Researcher: The target is a bacterial protein containing an L,D-transpeptidase catalytic domain: MNLGRKGLGWGRGLHGLALGAGPVKREGDGRAPAGIFAVGPGFAEDPAGVGAAHIPVRLVDGGLVCVDDLASAHYNELLEKSGETDWKSAETMLRPDGQYRMGAFVQHNVSPKAPGGGSCIFLHIWAGKGMGTAGCTSMAPENLLAVLRWLDAGKRPVLVQLTRRDYARLRSAWRLPELRQ

The starting binder is a nanobody: QVKLEESGGGLVQAGGSLRLSCAASERSLRRYYVAWFRQAPGAEREFVAVISLSFGSTYYADSVKGRFTISRDNAKVTVYLQMNNLKREDTAVYFCAVAKEWYRITTTESYKYWGQGTQVTVSS

Predicted structure:
């Protein structure tokens, strides 16, 4: 599993604002978001390949984009492009390199949105083992498929992304499970 | 609105075969998912199989794997269910249905448009 090439930065998720020391995630900083985040929707070039998915899985075709323009009303939204748009930049989800062949949206900075706080953060297929990301979390295709099949929107699945030190410090306050040895 | 029309139902002996068709009224369905469900007397509708119209991938209920094949006609918006080695417990009204989203594809709530159904009766 690969994280942002510059490590973690405090994200905007389900956790409170009482954060520890360390950088706060910003747009383009090369950091994956630290904290607790809802996960979903999923996305795939072939959603049926996920099996009987228990989260919505969006079809990745030429029209699916994630808007990363701070000036757009759709900033940090995964949507099907249609008609007029109000953004000057968006990430096209259909990639030639196949890294978005399947994945899931990590709900960093979604409600409420902070302009410049970071956008379009996914779980996706890695470029290769040990290759850091621009801010997403990436993994081998078989591991990601297992995650997608496990996710269940009715059970409010979350991603917890923390250093071991921050996990230990926040475990009680955030009611996190004990880590196994 | 999507209109779905099933055909190909009928009476067949156990061990026999039958092919159901589901014709859709709208070509924009190429991005959607078409499933077959069935309903035996006094029972709830049961998922049978689903196919992605855009990619052709399929998913089957365990009870029909290896006996039933769902397929599509690329030239028409038509989906087929080939049913082989039919058993008495396959007797039901078969419905085709359309979902716009790949989510909980084995539940009836995920399907917005439904056909009227076609009767399949398997005699011993």
């Amino acid at each position: 599993m690969n994280l942002g090439r510059k490590g973690l930065g405090w994200g905007r998720g389900l956790h409170g604002l009482a954060l520890g020391a360390g950088p706060v995630k910003r747009e383009g900083d090369g950091r994956a978001p630290a904290g607790i985040f809802a996960v979903g929707p999923g996305f795939a070039e072939d959603p049926a390949g996920v099996g009987a998915a228990h989260i919505p899985v969006r079809l990745v075709d030429g029209g699916l984009v994630c808007v990363d323009d701070l000036a757009s009303a759709h900033y940090n939204e995964l949507l099907e492009k249609s008609g007029e748009t109000d953004w000057k930049s968006a990430e096209t989800m259909l990639r030639p390199d196949g890294q978005y062949r399947m994945g899931a949206f990590v709900q960093h900075n979604v409600s409420p949105k902070a302009p410049g706080g970071g956008s379009c953060i996914f779980l996706h297929i890695w470029a290769g083992k040990g290759m850091g990301t621009a801010g997403c979390t990436s993994m081998a295709p078989e591991n990601l498929l297992a995650v997608l099949r496990w996710l269940d929107a009715g059970k409010r699945p979350v991603l917890v992304q923390l250093t071991r030190r921050d996990y230990a410090r926040l475990r009680s306050a955030w009611r996190l499970p004990e880590l196994r040895q | 609105q999507v209109k779905l029309e099933e055909s190909g139902g009928g009476l067949v002996q156990a061990g026999g075969s039958l092919r159901l068709s589901c014709a859709a009224s709208e070509r924009s369905l190429r991005r959607y998912y078409v499933a077959w469900f069935r309903q035996a007397p006094g029972a709830e509708r049961e998922f049978v199989a689903v196919i992605s119209l855009s990619f052709g991938s399929t998913y089957y209920a365990d009870s029909v794997k290896g006996r039933f094949t769902i397929s599509r006609d690329n030239a028409k918006v038509t989906v087929y269910l080939q049913m082989n080695n039919l058993k008495r417990e396959d007797t039901a009204v078969y419905f085709c249905a359309v979902a716009k989203e790949w989510y909980r594809i084995t539940t009836t709530e995920s399907y917005k448009y439904w056909g009227q159904g076609t009767q399949v009766t398997v005699s011993s």

How does it sit?

Modeller: Every structure and binding outcome here is a prediction, with no measurement behind it. Numbering is sequential along each chain, not by an antibody scheme. The binder's CDR3, from Glu101 to Ile105, lies along the target's stretch from Pro47 to Val57. CDR2 meets the target's Asp46, Gly51 and Ala52. In CDR1, Tyr33 rests on the target's Pro47, and Arg31 forms salt bridges with its Asp61 and Glu80.

Researcher: Would I105T likely compromise the binder's hold?

Modeller: Yes, the predicted hold weakens. The binder's Ile105 rests against the target's Ala52, whereas the threonine variant cannot be placed reliably. A smaller, polar side chain may suit that methyl group poorly. The start remains the working design.

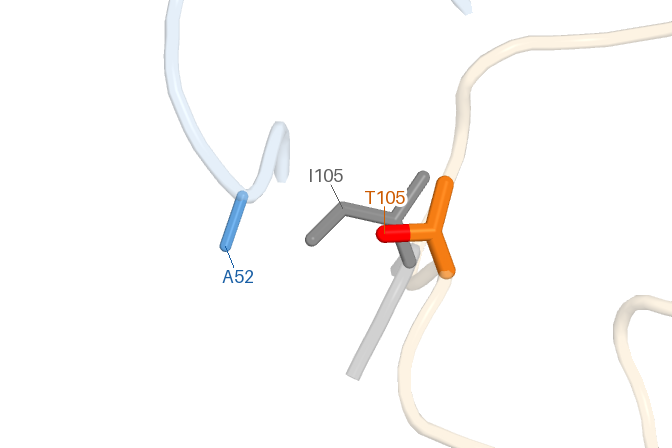
I105T beside the target's Ala52, with the old side chain gray, the new one orange and target residues blue. In every panel, a dashed line is a polar contact in that particular model; the description keeps to bonds found in a majority of the models.

Researcher: What does Y59D do to binding?

Modeller: Predicted binding weakens. The binder's Tyr59 covers the target's Gly51 and Ala52, but aspartate makes no lasting contact, and the binder's Tyr103 also loses the target's Ala153. A short, charged group is probably poor cover for this nonpolar patch.

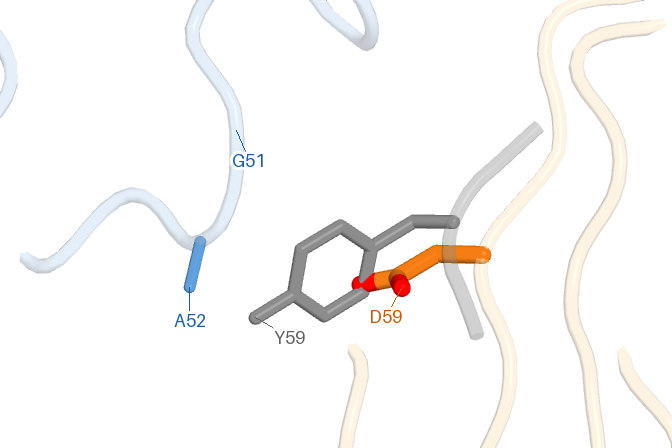
Y59D with the target's Gly51 and Ala52.

Researcher: Say we introduce S52I and Y59V. Gain, loss or no real change?

Modeller: A large predicted loss, with no trustworthy pose. The binder's Ser52 only grazes the target's Asp46 and Ala48. Isoleucine might crowd them while valine removes Tyr59's ring, but the effects cannot be separated.

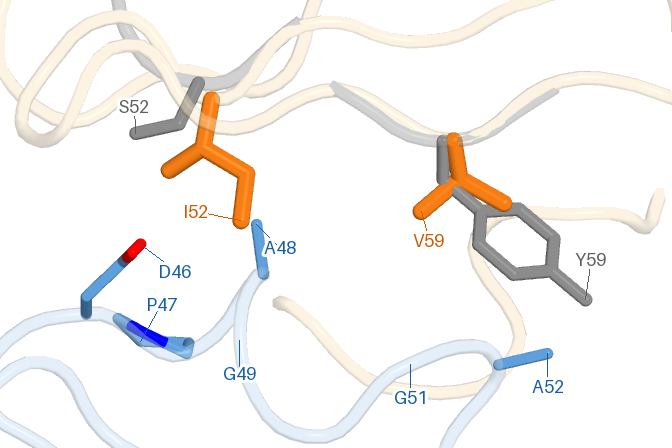
S52I and Y59V laid onto the earlier design's pose, near the target's Asp46, Ala48, Gly51 and Ala52.

Researcher: Would I105P loosen the hold?

Modeller: Unlikely; the modelled hold tightens. Proline touches the target's Ala52 just as isoleucine does, so contacts don't explain the gain. Its ring may stiffen CDR3 while staying nonpolar. This becomes the working design.

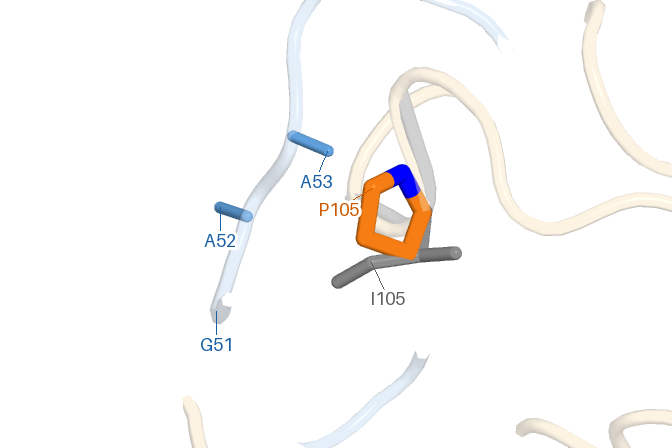
I105P with the target's Gly51, Ala52 and Ala53.

Researcher: What follows from S57K with Y59L?

Modeller: Much weaker predicted binding. The binder's Ser57 hydrogen-bonds to the target's Asp46 and touches Ala48, while Tyr59 meets Ala52. The variant's placement is uncertain. Lysine could complement Asp46's charge but may be too long, and losing the tyrosine could matter as much.

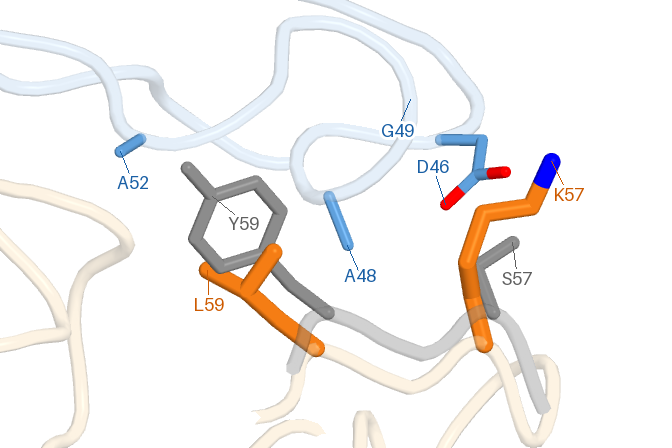
S57K and Y59L near the target's Asp46, Ala48 and Ala52.

Researcher: Suppose we make R31Q and E101A. Gain or loss?

Modeller: A large computed loss, again without a dependable pose. The binder's Arg31 leans on the target's Leu59 and pairs with Asp61 and Glu80, while Glu101 merely brushes Pro56. Neutral glutamine cannot form salt bridges, making it the likelier cause, though neither mutation is isolated.

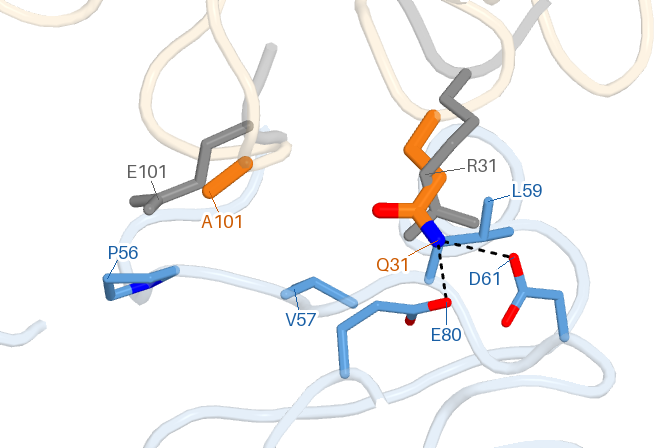
R31Q and E101A near the target's Pro56, Leu59, Asp61 and Glu80.

Researcher: Would Y59L with Y103D compromise the hold?

Modeller: Yes, severely, in the prediction. The binder's Tyr103 spans the target's His54, Ile55, Pro56 and Ala153; aspartate keeps only Pro56. Leu59 leaves Ala52 and just skims Ala53. The pose shifts, costing Arg31 its contact with the target's Leu59, and Trp102 its hydrogen bonding to the Pro47 and Gly51 backbone. Removing both rings plausibly unseats the binder.

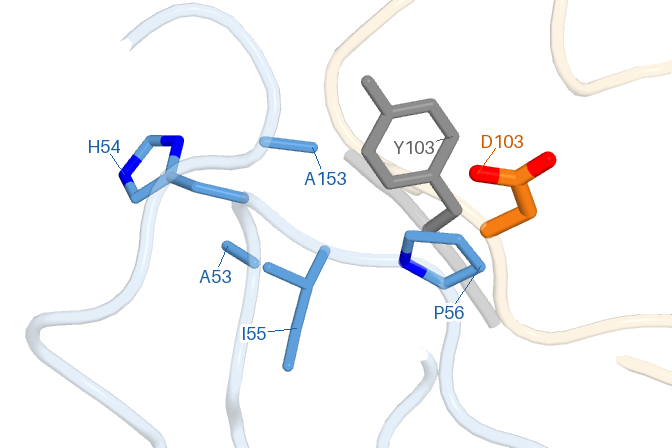
Y103D with the target's His54, Ile55, Pro56 and Ala153.

Researcher: What consequence do R31K and Y103L have?

Modeller: Binding is expected to weaken. Lysine retains Arg31's contacts, including the salt bridges. Leucine keeps the target's His54, Ile55 and Pro56 but misses Ala153. That suggests lost reach, though lysine may contribute.

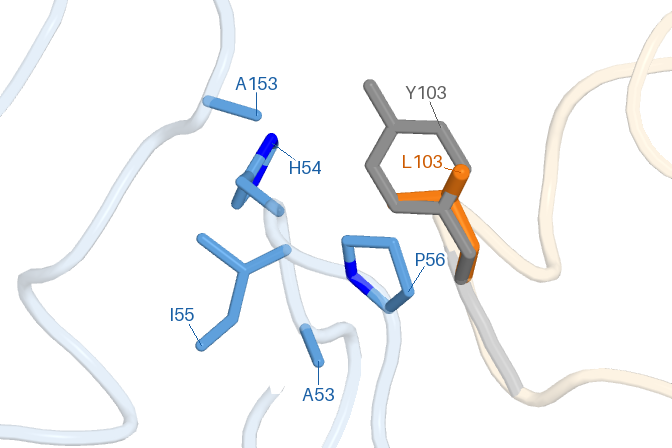
Y103L with the target's His54, Ile55, Pro56 and Ala153.

Researcher: Say we engineer in T106E. Any change?

Modeller: No real predicted change. Threonine and glutamate both only graze the target's Ala52, so this CDR3 position seems peripheral. The working design keeps threonine.

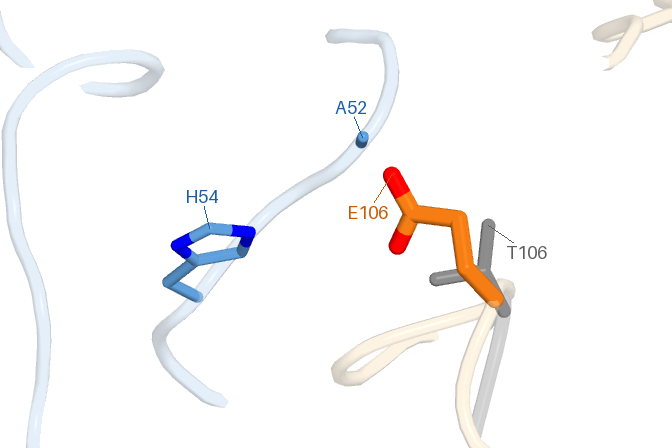
T106E near the target's Ala52 and His54.

Researcher: Is F55V likely to weaken the hold?

Modeller: No, the predicted hold tightens. In CDR2, Phe55 lies against the target's Glu45 and Asp46; valine touches only Asp46. A bulky hydrophobic ring may be unwelcome beside those carboxylates. Val55 joins Pro105 in the working design.

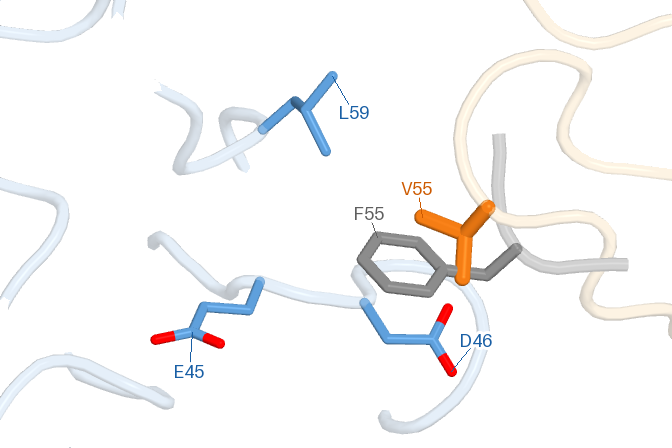
F55V with the target's Glu45, Asp46 and Leu59.

Researcher: What does T106E do in this background?

Modeller: Predicted binding is about the same. Threonine's faint contact with the target's Ala52 disappears, apparently at little cost. The mutation is not kept.

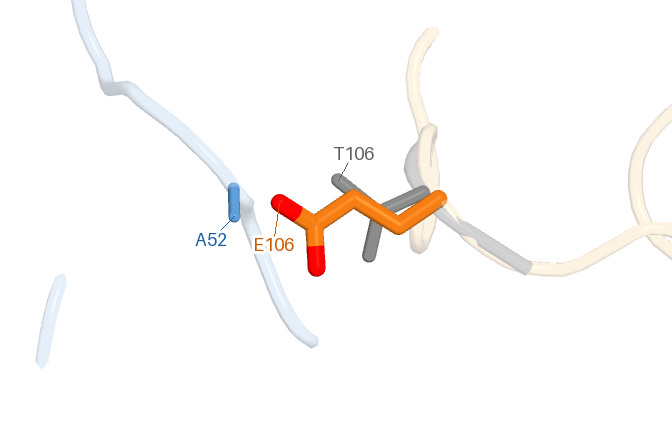
T106E near the target's Ala52.

Researcher: Suppose we add R30S and A99M. Gain, loss or neither?

Modeller: A predicted gain. Neither position, in CDR1 and CDR3 respectively, holds a contact with the target before or after, but the binder's Glu101 gains a salt bridge to the target's Arg58. The effect may be indirect, through loop shape, and neither mutation alone can be credited. Both are carried forward.

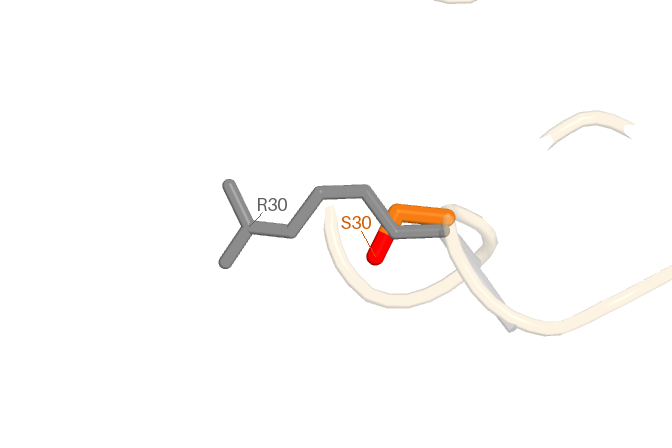
R30S, with no target residue close enough to draw.

Researcher: Would Y59F with P105F compromise the hold?

Modeller: Yes, the modelled hold weakens. Phe59 moves from the target's Gly51 and Ala52 to Ala48, while Phe105 covers Gly51 and Ala52, where proline touches only the latter. The binder's Arg104 gains a hydrogen bond to His54, but Trp102 loses its packing against Val57. Losing either the tyrosine hydroxyl or proline's rigidity could be responsible.

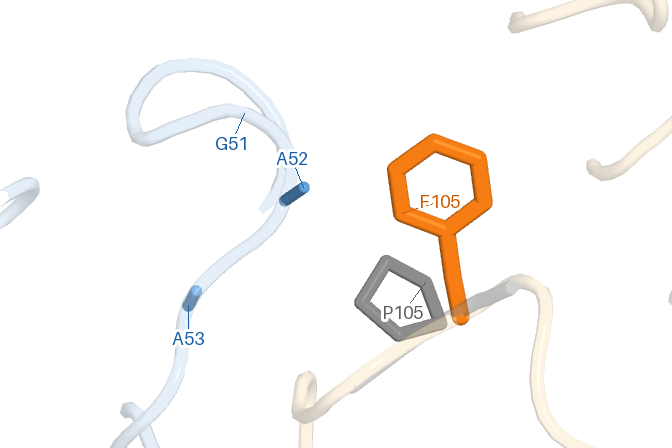
P105F with the target's Gly51, Ala52 and Ala53.

Researcher: How does K112E affect binding?

Modeller: It is essentially unchanged in the prediction. Neither side chain at this CDR3 position engages the target, which probably explains why charge reversal is tolerated. Lys112 stays.

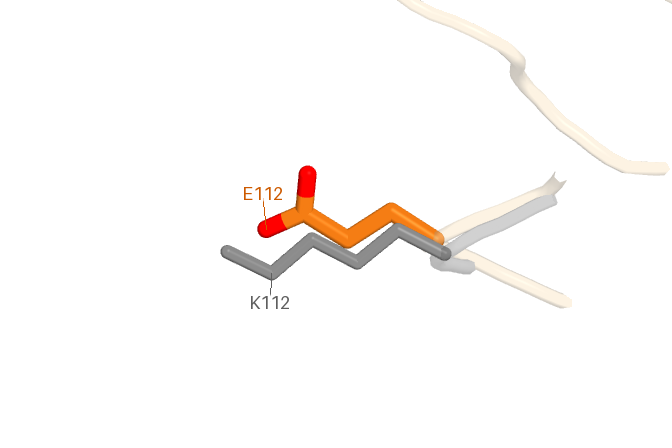
K112E, with no target residue close enough to draw.

Researcher: Say we make W102M. Gain or loss?

Modeller: A large predicted loss. Methionine preserves Trp102's contacts with the target's Pro47, Ala48 and Val57, and its main-chain hydrogen bond to Val57. It loses the packing against Gly51 and the hydrogen bonding to the Pro47 and Gly51 backbone, and the binder's Glu101 leaves Pro56. The site apparently needs the indole's breadth and NH donor, beyond hydrophobicity.

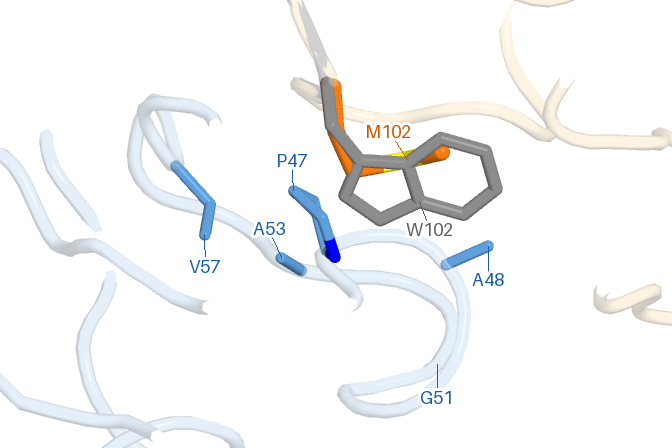
W102M with the target's Pro47, Ala48, Gly51 and Val57.

Researcher: Would V55S loosen the hold?

Modeller: Unlikely; the predicted hold stays about level. Serine keeps valine's contact with the target's Asp46 and adds a hydrogen bond, while the binder's Arg31 loses some packing against Glu80. Small size may matter more than polarity here. Valine is retained.

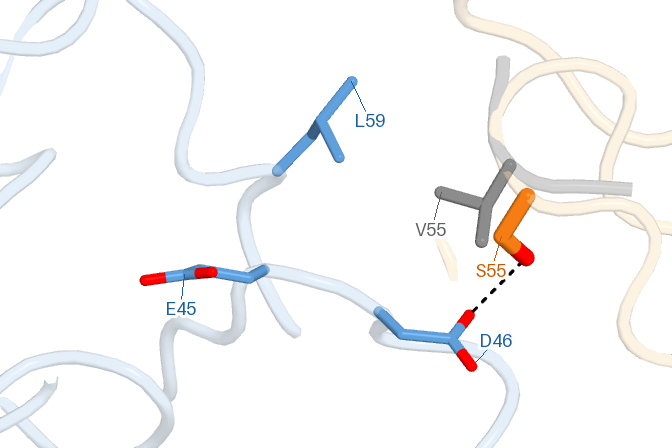
V55S with the target's Glu45, Asp46 and Leu59.

Researcher: What consequence do T107D and E109A have?

Modeller: Little or none for computed binding. Both CDR3 positions lack lasting target contacts before and after, so moving the negative charge seems immaterial. Neither is adopted.

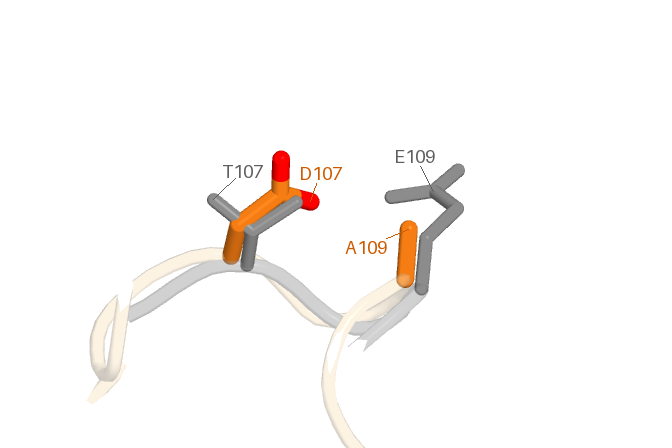
T107D and E109A, with no target residue close enough to draw.

Researcher: Which design comes out best?

Modeller: The one carrying R30S, F55V, A99M and I105P, predicted to bind far better than the start, with a confidently modelled interface: QVKLEESGGGLVQAGGSLRLSCAASERSLSRYYVAWFRQAPGAEREFVAVISLSVGSTYYADSVKGRFTISRDNAKVTVYLQMNNLKREDTAVYFCAVMKEWYRPTTTESYKYWGQGTQVTVSS

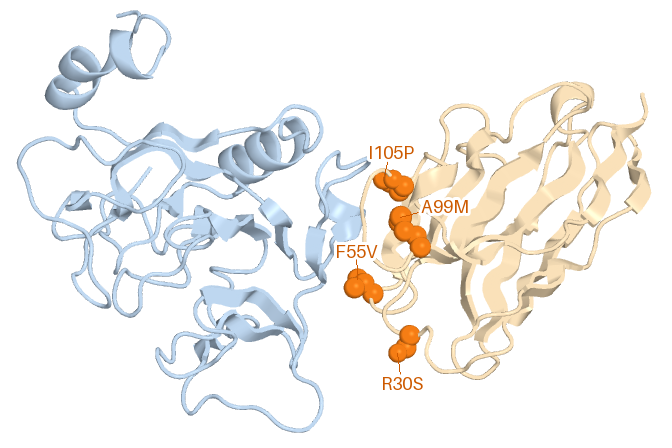
The final complex, with the target pale blue, the binder pale orange and side chains that differ from the start as orange spheres.

Researcher: So what does this target want from a binder?

Modeller: The predictions favor a CDR3 with tryptophan at 102, both packing and hydrogen-bonding, and compact, rigid proline at 105 against the target's Ala52. In CDR2, they favor tyrosine at 59 over Gly51 and Ala52, and a small residue at 55 beside Asp46. Ser30 and Met99 help as a pair.

Less certainly, since the evidence comes from paired mutations, they favor tyrosine at 103 across the target's His54 to Pro56, serines at 52 and 57 near Asp46, a positive charge at 31 facing Asp61 and Glu80, and glutamate at 101 near Arg58.

They disfavor shrinking the aromatics at 59, 102 and 103, putting carboxylates against nonpolar patches, and placing a bulky ring at 55. The charge changes at 106, 107, 109 and 112 offer no predicted benefit.